Side-chain chemistry of a minibinder against a cyclin-dependent kinases regulatory subunit

A surface that mixes aromatic rings with charged groups poses a double problem: a binder must cover the rings while leaving the charges with water or a polar partner. The site studied here, on the cyclin-dependent kinases regulatory subunit from saccharomyceta, was of this kind, with strands bearing tyrosine, histidine and aliphatic side chains beside loops containing acidic residues. All structures and binding effects described were computed, and none was measured.

The target sequence was: MSYSQPRPRELTPQEKERIFSFREKYYYSPRYSDDHYEYRHVALPRELLKLIPSDYFTENGTFKILTEEEWRGQLGITQSLGWAHYDCHAPEPHILLFRRAKN

The starting minibinder was: MISITIDEKNGRVTVKSDDKELSEKLKDLMEIMLSSGTRSEVQGVTTYSKRLPNGSKMKASFKLSSDNKVTRLFIFRDGKFIFALVIRR

The starting binder engaged the target mainly through its strands. Its F74, F76, F81, A84 and V86 covered the aromatic and aliphatic surface, while its V42, Q43 and V45 met the target loop carrying A90 and P91. Binder K59 and R72 formed salt bridges with target E92 and D87, respectively. Each mutant was made from, and compared with, the best design so far, called the parent.

1. I87N and R88S together were favored by the calculation. Binder R88 had hydrogen-bonded to target H36 and rested against Y37. Serine gave up these contacts but kept the backbone hydrogen bond to target D34 and added further hydrogen bonding to it, as suits a hydroxyl beside a carboxylate. Binder position 87 only grazed D34 before and after. Neither mutation could be credited alone, and both were carried forward.

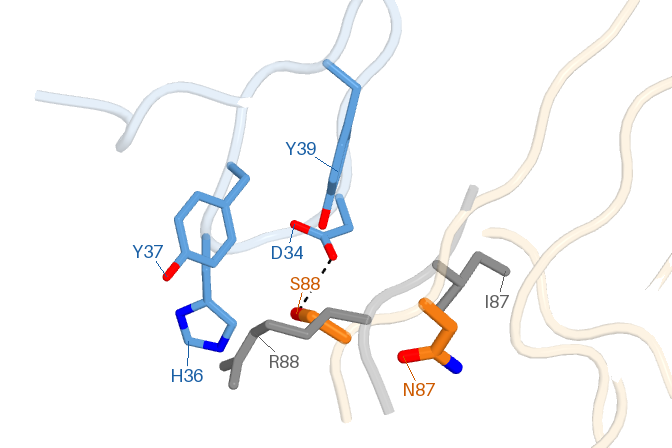
R88S and I87N are shown with old side chains in gray, new ones in orange, and target D34, H36, Y37 and Y39 in blue. Only one of the repeated predictions is pictured each time, with dashes for its possible hydrogen bonds; some don't hold up in repeat predictions, and the text doesn't count them.

2. V86I was predicted to weaken binding. Isoleucine lay against target Y32 and Y39 just as valine had, so its extra carbon brought no new partner. The space beside these rings may have been too tight for more bulk, and the parent was retained.

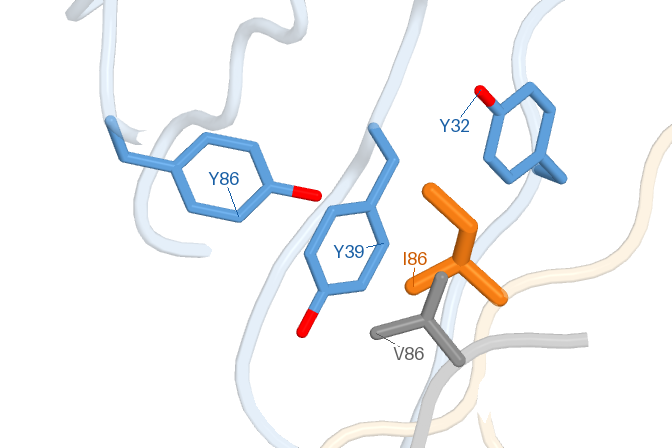
V86I is shown with target Y32, Y39 and Y86.

3. Q43M left predicted binding essentially unchanged and was not kept. Methionine in this binder loop touched target N60 and A90 as glutamine had, suggesting that the amide was dispensable. Elsewhere, binder R72 lost its hydrogen bond to target H89, with no evident net cost.

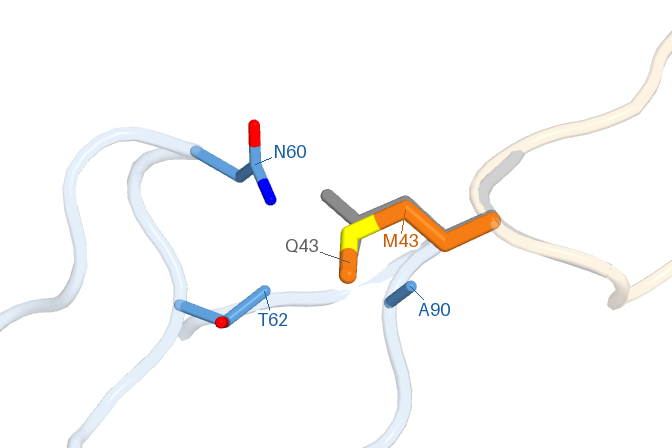
Q43M is shown with target N60, T62 and A90.

4. The calculation strongly disfavored V45L. Valine had sat against the ring of target P91, whereas the mutant could not be placed reliably on the target. Leucine is also hydrophobic but reaches farther and branches differently, so a mismatch of shape was a plausible cause. Valine stayed.

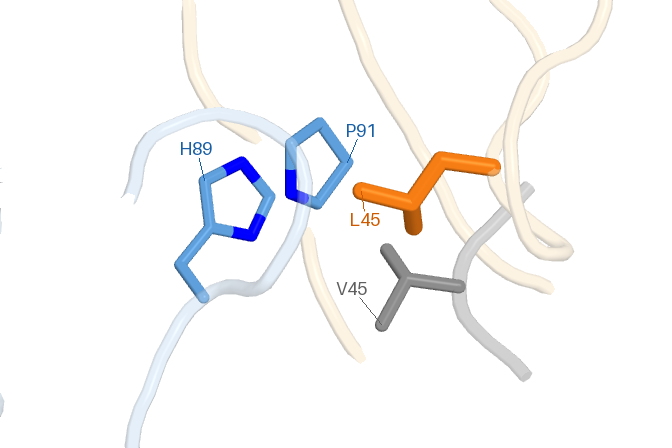
V45L is shown with target H89 and P91.

5. R72F was predicted to weaken binding greatly and was discarded. Besides its salt bridge with target D87, the arginine had hydrogen-bonded to target H89 and the backbone of C88. A phenyl ring can supply neither the charge nor the donors, which probably explained why no dependable bound arrangement emerged.

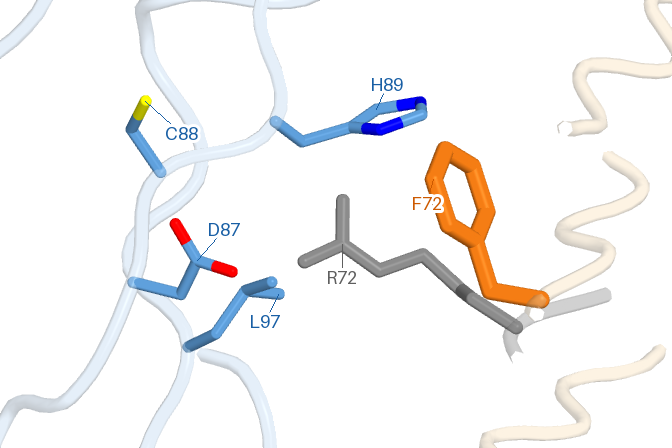
R72F is shown with target D87, C88, H89 and L97.

6. F74A was heavily disfavored by the calculation. In the parent, the phenylalanine reached from its strand to target Y32, H89 and L97. The mutant's binding geometry was uncertain, but a methyl group would presumably have left much of that patch uncovered. The ring was retained.

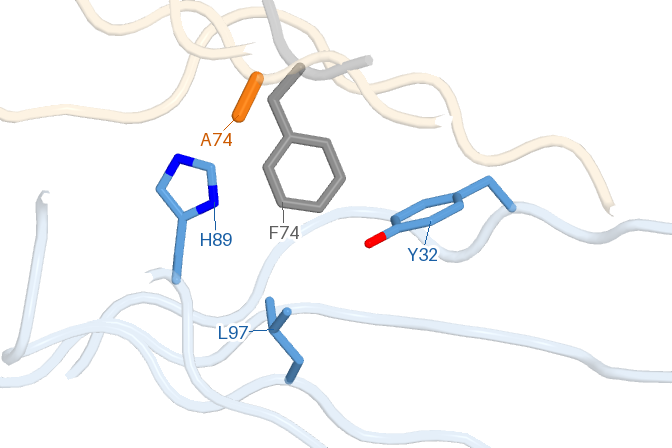
F74A is shown with target Y32, H89 and L97.

7. Q43D combined with F81A was predicted to weaken binding, and neither was kept. Aspartate lost the glutamine's contact with target N60 and only brushed A90. Alanine scarcely reached target H41, where the ring had covered both H41 and P30. Binder V42 and F74 also lost contact with target P91 and Y32, respectively, although binder F76 gained contact with target E92. Reduced packing was a likely cause, but the effect could not be divided between the mutations.

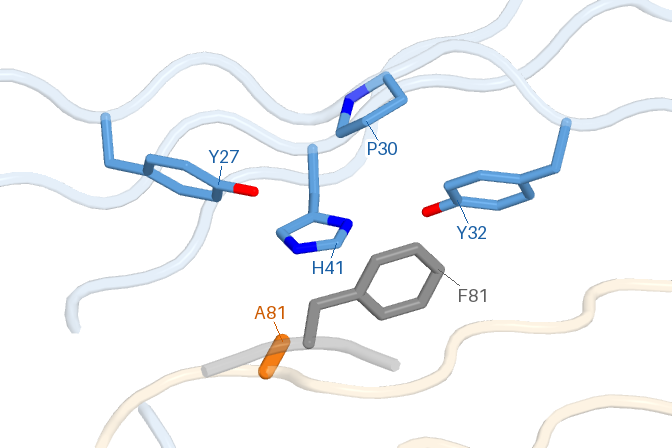
F81A is shown with target Y27, P30, Y32 and H41.

8. The calculation strongly favored F76K, which became the new parent. Phenylalanine had leaned on target I95, whereas lysine lay along target E92 and formed a salt bridge with it. Binder K59 gave up its own bridge to E92, and binder F81 exchanged target P30 for I95. Position 76 thus appeared better placed to pair with the glutamate, while a neighboring ring took over the hydrophobic contact.

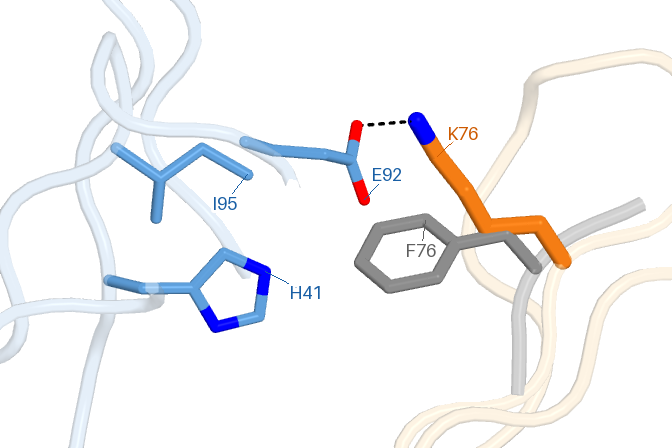
F76K is shown with target H41, E92 and I95.

9. Q43H with R72I was predicted to weaken binding sharply, so the parent stood. No trustworthy complex was obtained, leaving it unknown whether histidine could preserve the contacts with target N60 and A90. Isoleucine cannot reproduce the arginine's polar bonds to target D87, C88 and H89. That reading agreed with R72F, although the histidine may also have contributed.

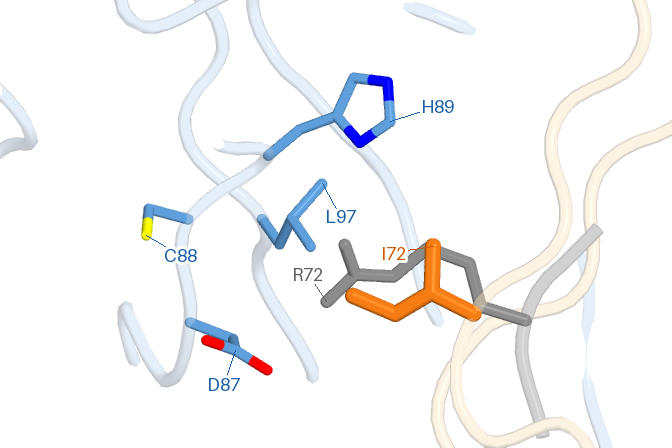
R72I is shown with target D87, C88, H89 and L97.

10. V42T was disfavored by the calculation and set aside. Both side chains touched target A90 and P91, so the contacts alone did not explain the result. Threonine replaces a methyl group with a hydroxyl, which may have been costly to shield from water against these nonpolar residues.

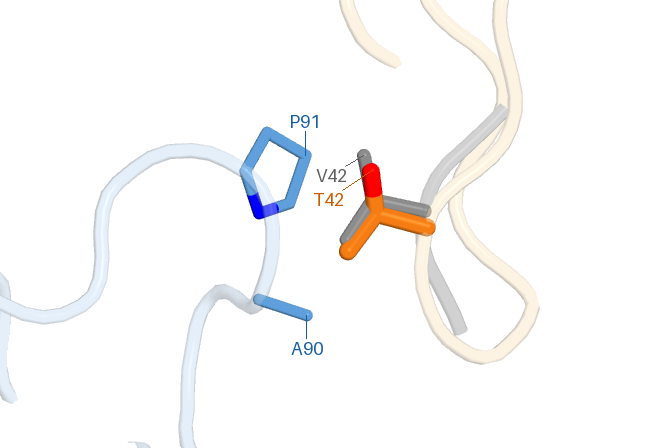
V42T is shown with target A90 and P91.

11. V86A was predicted to strengthen binding and was carried forward. Alanine preserved the contacts with target Y32 and Y39. Elsewhere, binder M1 reached target D35, binder K63 formed a salt bridge with target D87, and binder R72 came against target L97. Taken with V86I, this suggested that a smaller side chain let the binder settle more closely onto the site.

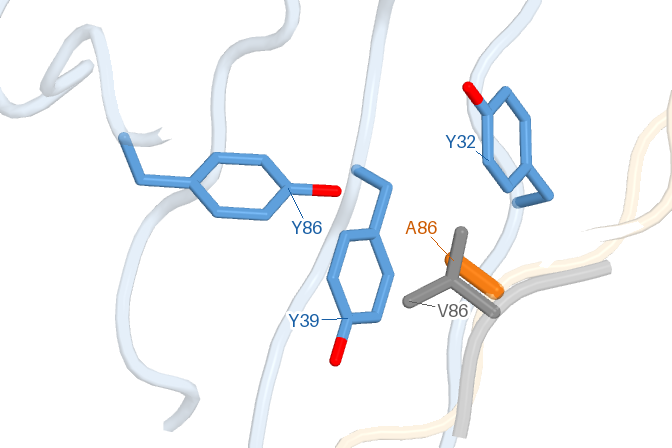
V86A is shown with target Y32, Y39 and Y86.

12. Pairing Q43M with N87D made no appreciable difference to predicted binding, and neither was adopted. Methionine again maintained the contacts with target N60 and A90. The binder's N87 had only skimmed target D34 and Y39; aspartate placed a negative charge near D34, and binder M1 lost contact with that residue. Any repulsion was apparently mild or offset.

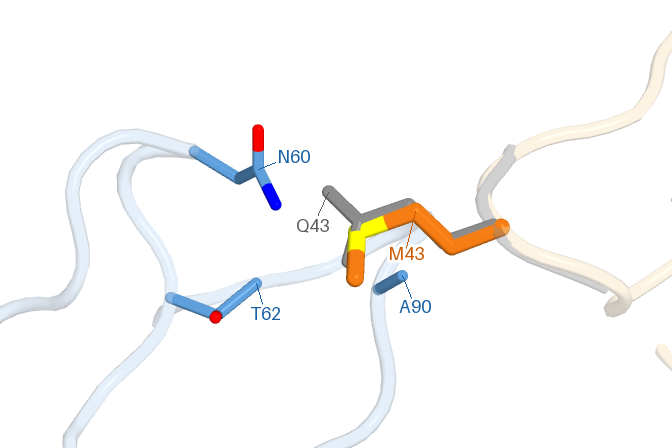
Q43M is shown with target N60, T62 and A90.

13. R72Q together with K76H was strongly disfavored by the calculation, and the parent was kept. Glutamine offered only a hydrogen bond to target D87, losing the salt bridge and the contacts with target C88, H89 and L97. Histidine found no consistent partner, and binder K59 resumed the bridge to target E92 that K76 had made. The loss of positive charge at either mutated position, or both, could have been responsible.

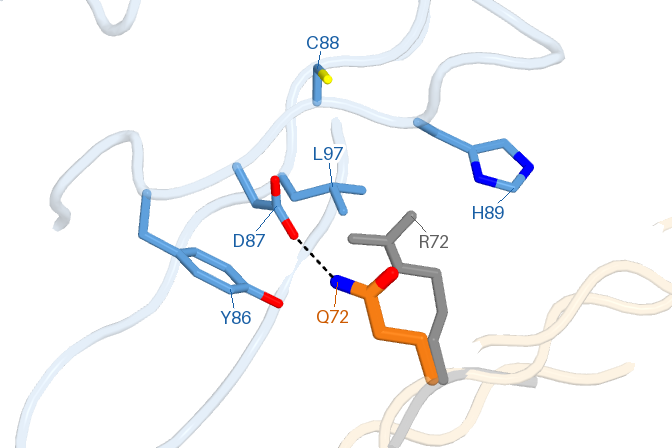
R72Q is shown with target Y86, D87, C88, H89 and L97.

14. For F81L, the prediction was much weaker binding. The parent's ring spanned target Y27, H41 and I95, and with leucine the binder had no well-defined placement. Hydrophobicity alone seemed insufficient where a broad, flat ring had met aromatic partners, a view compatible with the earlier mutant containing F81A. Phenylalanine remained.

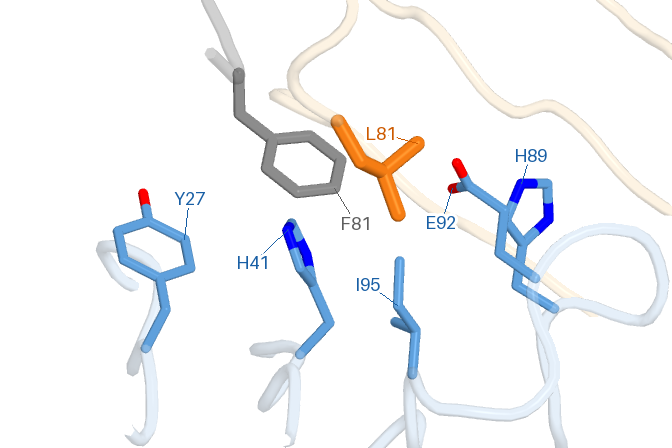
F81L is shown with target Y27, H41, H89, E92 and I95.

15. F74Y was strongly disfavored by the calculation and was dropped. Phenylalanine in this parent contacted target H41, H89 and L97, while the mutant gave no reliable structure of the complex. The added hydroxyl may have lacked room or a hydrogen-bonding partner. Together with F74A, this pointed to a site closely fitted to an unsubstituted ring.

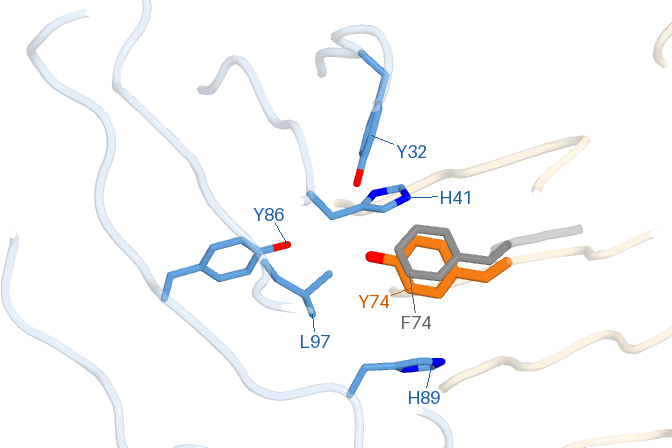
F74Y is shown with target Y32, H41, Y86, H89 and L97.

16. R72A was predicted to weaken binding severely and was not retained. Truncation removed the side chain that had bonded to target D87, C88 and H89 and lain against L97, and the binding mode became uncertain. Since small, bulky and neutral polar replacements had all appeared in strongly disfavored mutants, loss of the guanidinium group was a likelier explanation than crowding.

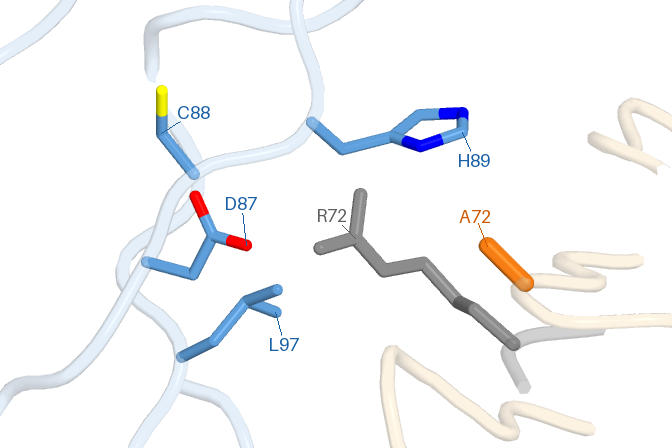
R72A is shown with target D87, C88, H89 and L97.

The best design overall was mutant 11, which carried F76K, V86A, I87N and R88S. The calculation strongly favored it over the starting binder, and its interface was predicted with confidence.

Its sequence was: MISITIDEKNGRVTVKSDDKELSEKLKDLMEIMLSSGTRSEVQGVTTYSKRLPNGSKMKASFKLSSDNKVTRLFIKRDGKFIFALANSR

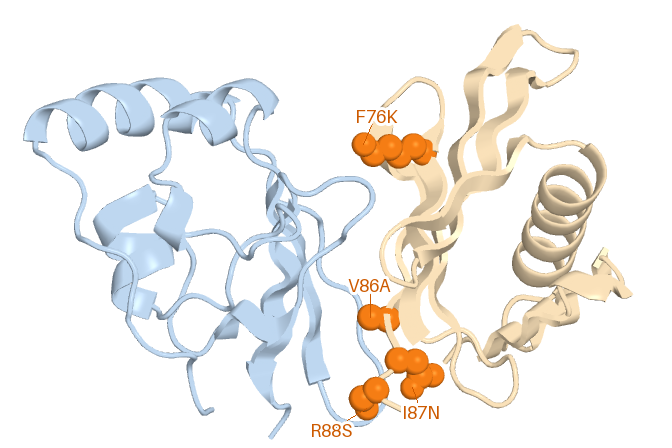
The whole final complex is shown with the target in pale blue, the binder in pale orange and the side chains that differ from the start as orange spheres.

The predictions favored a binder that combined aromatic packing with well-placed positive charges. Phenylalanines at binder positions 74 and 81 covered the target surface formed by Y27, H41, H89, I95 and L97. Arginine at binder position 72 engaged target D87, C88 and H89, supported at D87 by binder K63, and lysine at binder position 76 paired with target E92 despite the nearby target R46. Compact nonpolar side chains were preferred elsewhere: valines at binder positions 42 and 45 against the target's P91 loop, and alanine at binder position 86 against target Y32 and Y39. Binder N87 and S88, near target D34, were favored as a pair, while binder position 43 accepted glutamine or methionine.

The predictions argued against replacing the binder's R72, shrinking either of these phenylalanines, adding a hydroxyl at its positions 42 or 74, or adding bulk at its positions 45 or 86. At these positions, even substitutions usually considered conservative were predicted to weaken binding.